A helical minibinder against a bacterial DUF2769 protein

A methionine on a surface loop marks the site studied here on a bacterial DUF2769 domain-containing protein. Its flexible, nonpolar side chain belongs to a largely hydrophobic stretch with charged residues nearby. The structures and binding effects described below come from prediction, and none is measured.

The target sequence: MAVKPIPFNTETVMKCQCTKCPVQADSACVKGKMSGMKAAMMKNPLQKEDVPGMYCSTGRATCGDTDFSKMCICMTCPIWEEYKLAEGKPMGYFCRDGASM

The starting binder: SPRNQEIVLRIMAPEWKDFDKAMRDMKAAGKSFAMMDRYGKDFIARMQKKWDELMRIIEELQQ

Computed backbone of the complex, before any changes:
Amino acid sequence: MAVKPIPFNTETVMKCQCTKCPVQADSACVKGKMSGMKAAMMKNPLQKEDVPGMYCSTGRATCGDTDFSKMCICMTCPIWEEYKLAEGKPMGYFCRDGASM
Amino acid sequence: SPRNQEIVLRIMAPEWKDFDKAMRDMKAAGKSFAMMDRYGKDFIARMQKKWDELMRIIEELQQ
């Protein structure tokens, strides 16, 4: 069971591995968000719409051109172990299925 | 299929755990961001090959 909420902030965004994820690798929508990441990271508070990641915290991705047939790498993420995401649902693919519960 | 993807992810779970430890060890040893980034990309590429093989195998068993 995921026993604590996953915060959405600069620290967790920096740990997030979604920018390396094969699911997002060929998405033009994600590429556009990546090009704006410098500006996005300067905002206070951070806007989830600007960040192509942290779906385990914020919910399903809004980019519609990702490829869910590709390997999910959520288990490589420090957040996976820190927040015990293996004990919650879904088992990865938070970008498709929503935030960890 | 989402069900098959979950099965393969569970099979690969020990390797993901080993990866987390390796990244923590490199951080504690003061390894540079570039070194850790290269390690992560190489690991993901290796895991992608394993994932592709396991997905092919599980699909064959279901035919």

Two binder helices meet this surface. On the first, Q5 and L9 lie against target Y93, while W16 reaches the loop methionine, M71, and the target's helical M75 and T76. On the second, M47, Q48 and W51 gather around target M71. Each mutant is compared with the reference, the best design so far, which is initially the starting binder.

The edit F19N is predicted to be tolerated. Binder F19, on the first helix, rests against target T76, which the smaller, polar asparagine hardly reaches. That contact appears to contribute little, and the reference stays.

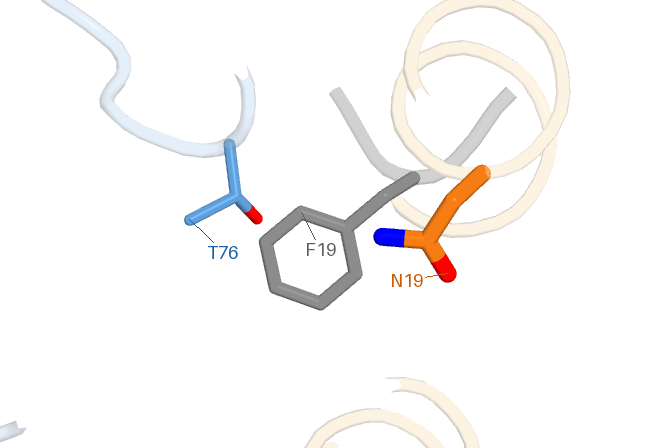
F19N is shown beside target T76, with the old side chain gray, the new one orange and the target blue. Throughout, dashed lines are the polar contacts of just the one model drawn; the discussion ignores those that don't recur across predictions.

D20I is predicted to be neutral. Isoleucine removes a first-helix negative charge from beside target E81 and packs against target T76, while binder R24 gains a salt bridge to E81. These contacts look favorable and do not explain the lack of benefit. The edit is not kept.

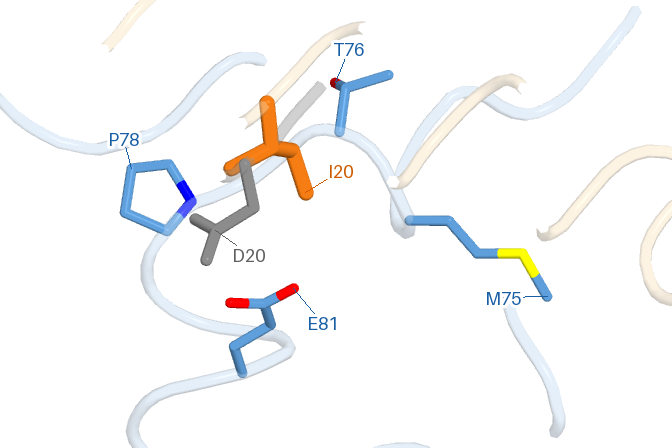
D20I is shown with target M75, T76, P78 and E81.

For Q5E, the prediction is little change. Binder Q5 hydrogen-bonds to target Y93, R96 and the backbone of F68. Glutamate still lies on Y93 but trades those bonds for a salt bridge with R96, and among other shifts, binder L9 moves from target C72 and Y93 to M75. Gains and losses may cancel, and Q5 remains.

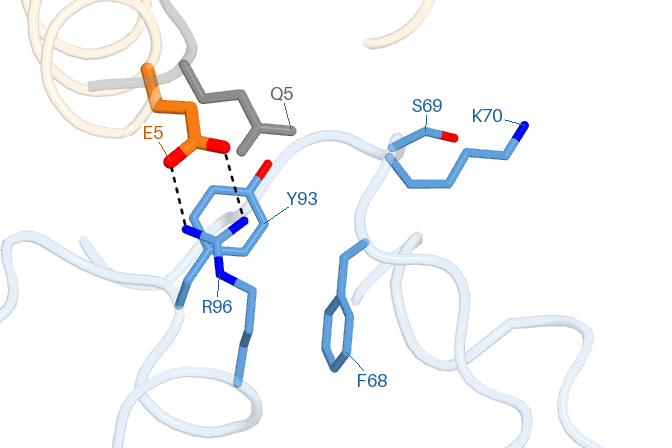
Target F68, Y93 and R96 appear around Q5E.

R24F+Q48L is predicted to be tolerated, without displacing the reference. Neither arginine nor phenylalanine at binder position 24 holds a lasting target contact here. Leucine at 48 leans on target M71 much as glutamine does, and the loss of contact between binder L9 and target C72 brings no evident net cost.

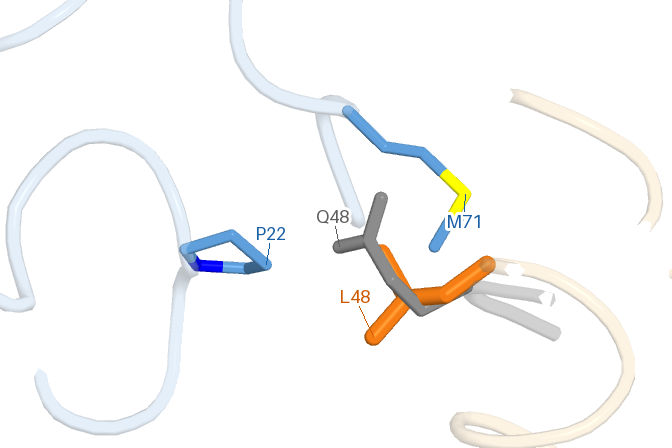
Q48L is shown with target P22 and M71.

F19H makes no appreciable difference to predicted binding and is set aside. Histidine keeps a ring but, like asparagine, only grazes target T76. This again suggests that the interface depends little on the phenylalanine's packing.

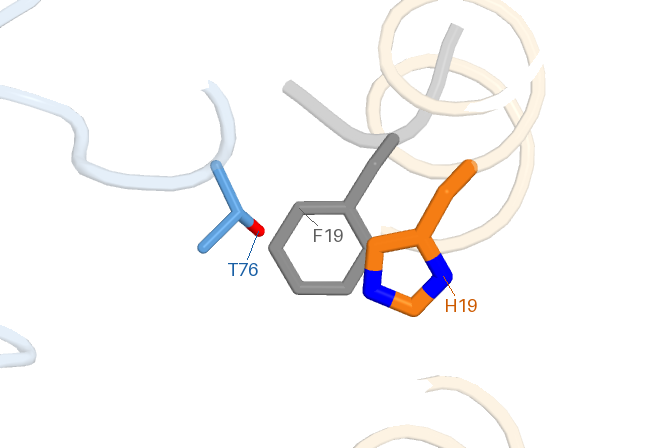
F19H is drawn next to target T76.

Q5I+D20L is predicted to be damaging. The mutant cannot be placed reliably on the target, so its contacts are unknown. An isoleucine side chain cannot make the hydrogen bonds of binder Q5, and position 20 has already accepted a nonpolar residue. Suspicion thus falls on Q5I, though the pair does not isolate it.

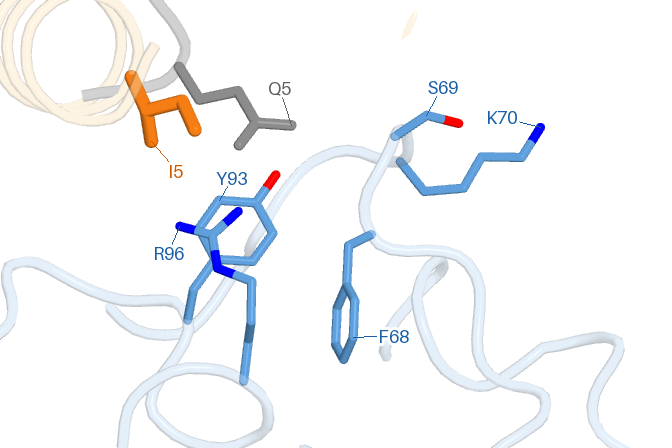
Q5I is shown with target F68, Y93 and R96.

With Q5M+Q48I, the predicted effect is damaging, and the binding geometry is uncertain. Methionine has roughly glutamine's reach but lacks its amide, while the β-branched isoleucine may suit the second helix poorly beside target M71. Either edit could be responsible, and both glutamines stay.

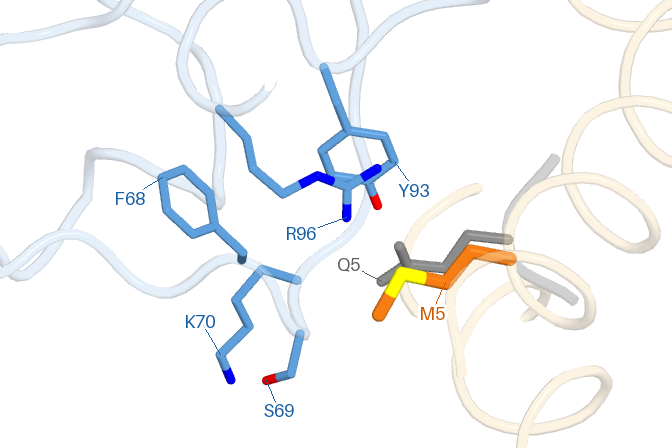
Q5M appears beside target F68, Y93 and R96.

Q5V+W51S is predicted to be severely damaging, and no dependable pose emerges. Valine gives up the hydrogen bonds at binder position 5, and serine removes the large ring that covers target K70 and M71. Weakening both helices together could explain the size of the loss, but the share of each edit is unknown.

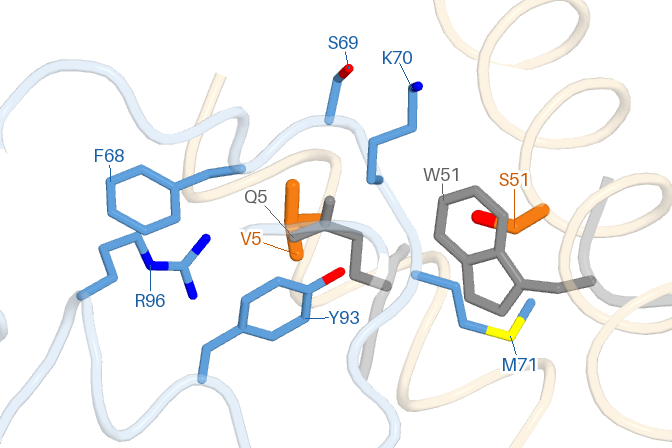
Q5V+W51S is shown with target F68, K70, M71, Y93 and R96.

The second-helix pair D37Y+I44L is also predicted to be damaging. In the reference, binder D37 forms a salt bridge with target K20, and binder I44 touches target I73. Tyrosine removes the charge and leucine alters the branching, but without a trustworthy pose the cause remains open. The starting binder is still the reference.

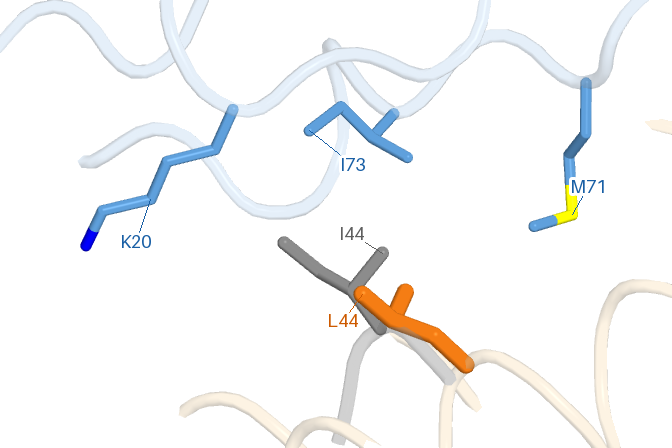
I44L is drawn with target K20, M71 and I73.

W16F is predicted to be strongly advantageous and becomes the reference. Phenylalanine meets the same target residues as tryptophan: M71, M75 and T76. Elsewhere, binder I44 gains contact with target P22, and binder D37 loses its salt bridge. These changes alone do not explain so large a gain. Plausibly the smaller ring fits better against the methionines and lets the helices settle.

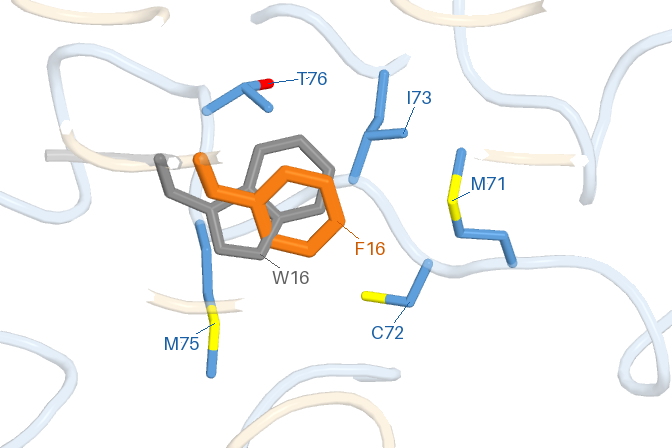
W16F is shown among target M71, C72, I73, M75 and T76.

K41N+I44R is advantageous in the prediction, and both edits are carried forward. Binder position 41 has no stable target contact before or after. At 44, packing on target P22 gives way to packing on target K20, despite the like charges, and binder D37 regains its salt bridge with that lysine. The aspartate may offset the repulsion, but neither edit can be credited separately.

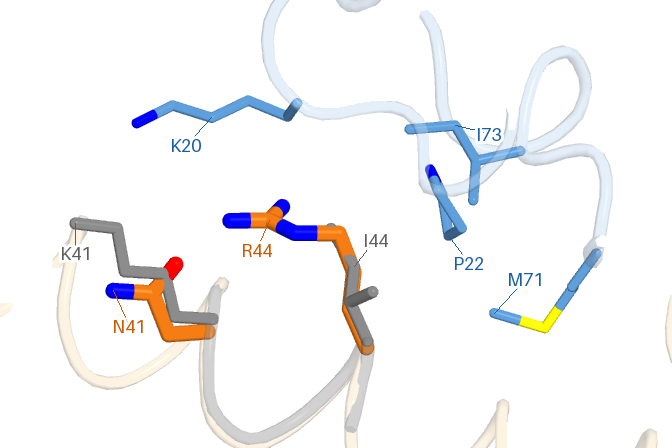
K41N+I44R is shown with target K20, P22, M71 and I73.

Prediction marks L9K as severely damaging, and the edit is dropped. In the reference, binder L9 nestles against target C72, M75 and Y93, whereas the mutant has no reliable placement. The likely reason is the cost of stripping water from a charged amine to put it among largely nonpolar neighbors.

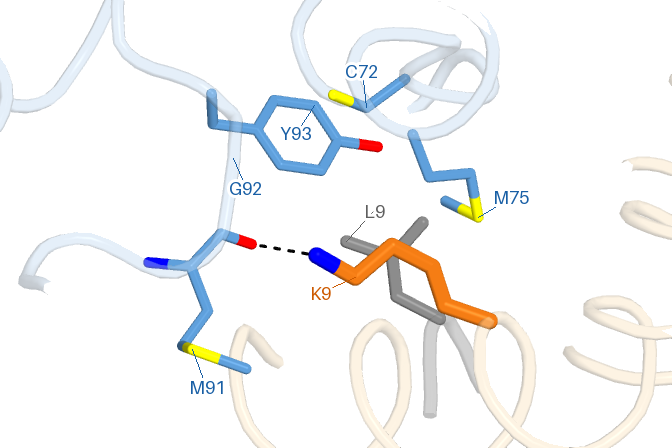
Target C72, M75, M91 and Y93 are drawn around L9K.

W51F is predicted to be tolerated, leaving the reference unchanged. Phenylalanine keeps tryptophan's contacts with target K70 and M71 but loses Y93. Meanwhile, binder R44 reaches target I73, and binder Q48 hydrogen-bonds to the backbone of target M71. A smaller aromatic ring seems sufficient here.

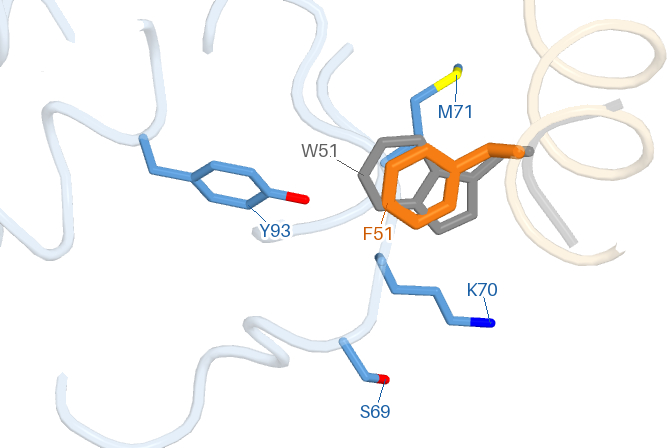
W51F is shown with target S69, K70, M71 and Y93.

D20R is predicted to be advantageous and joins the reference. Aspartate only brushes target T76, P78 and E81. Arginine lies along target M75, T76 and W80, hydrogen-bonds to the M75 backbone and forms a salt bridge with E81. Binder R24 also pairs with E81, and binder F43 meets T76. Since isoleucine is neutral in the starting binder, the benefit probably owes more to arginine's reach and polar contacts than to removal of the acid.

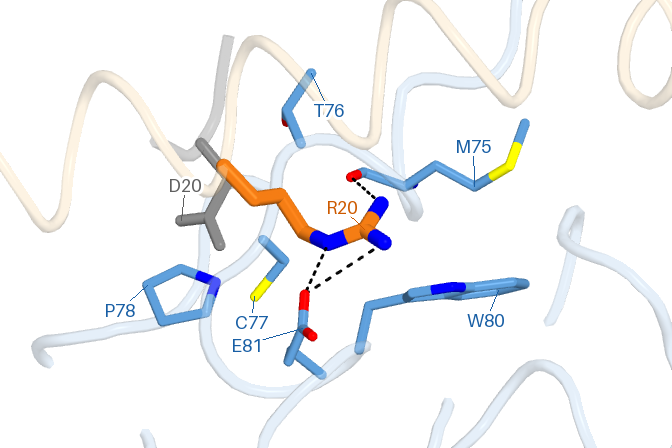
D20R appears with target M75, T76, W80 and E81.

The predicted effect of F19Y is neutral, so phenylalanine stays. Tyrosine rests on target T76 in the same way, and its hydroxyl adds no contact, in keeping with a permissive position.

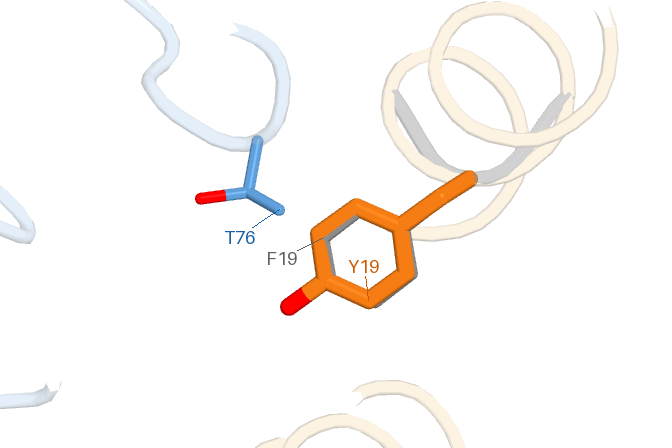
F19Y is shown beside target T76.

F16L is predicted to be damaging. Leucine still touches target M75 and T76, but other contacts lapse: binder L9 with target M75, binder R20 with target W80, and binder F43 with target T76. Taken with the tryptophan result, this suggests that a single flat ring has the size and shape to support the surrounding packing. F16 is retained.

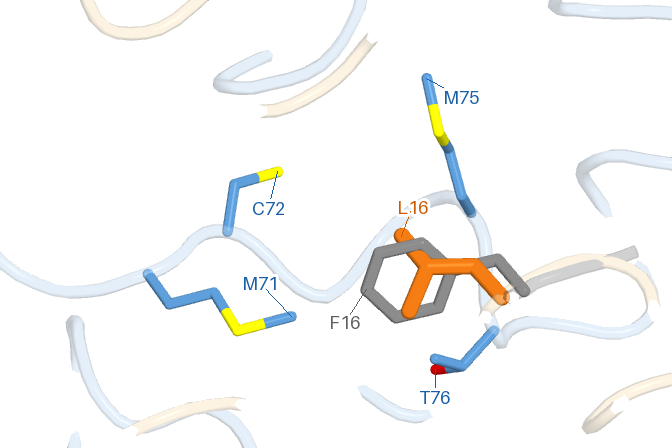
F16L is drawn with target M71, C72, M75 and T76.

For F16L+R44P, the predicted effect is severely damaging, with no credible pose. The loss exceeds that of F16L alone, which implicates the proline. It removes the arginine that lies on target K20 and, lacking a backbone amide hydrogen, probably disrupts the binder's second helix.

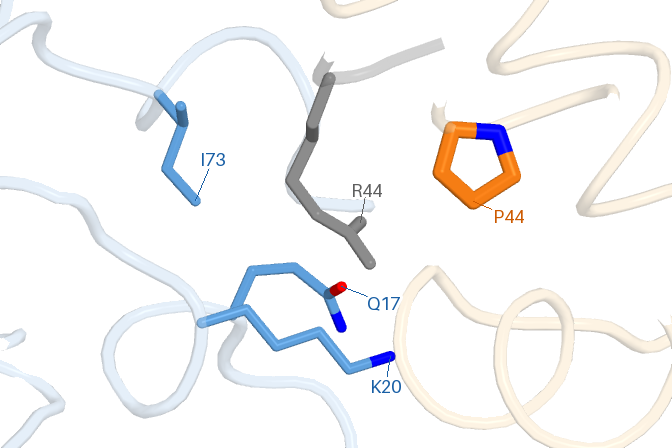
R44P is laid onto the reference pose, with target Q17, K20 and I73.

The best design overall is W16F+D20R+K41N+I44R. It is predicted to bind far better than the starting binder, and its interface is modelled with confidence.

Its sequence: SPRNQEIVLRIMAPEFKDFRKAMRDMKAAGKSFAMMDRYGNDFRARMQKKWDELMRIIEELQQ

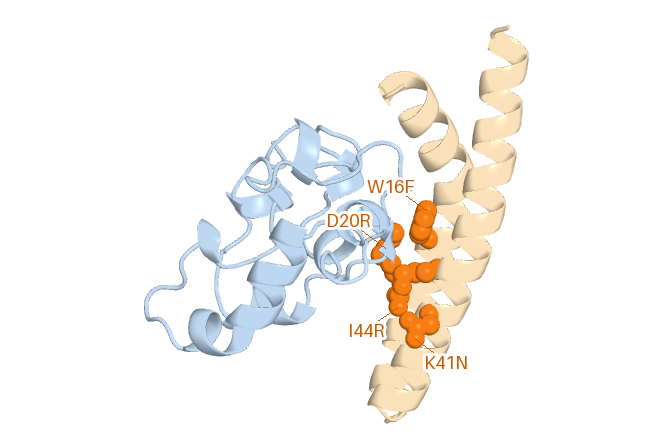
The whole final complex shows the target in pale blue and the binder in pale orange, with side chains that differ from the start as orange spheres.

On the binder's first helix, the predictions favor phenylalanine at 16, over tryptophan or leucine, against target M75 and T76. They also favor a nonpolar leucine at 9, against target C72, M75 and Y93, and arginine at 20, reaching target W80 and E81. Binder position 5 appears to want glutamine or glutamate facing target Y93 and R96, although its nonpolar replacements occur only alongside other edits. Position 19 accepts varied side chains.

On the second helix, the favored design covers target M71 with M47, Q48 and an aromatic residue at 51, and meets target K20 with D37 and R44, the latter introduced together with N41. The predictions argue against a charge at binder position 9, a proline at 44, and giving up the polar side chain at 5 along with the ring at 51.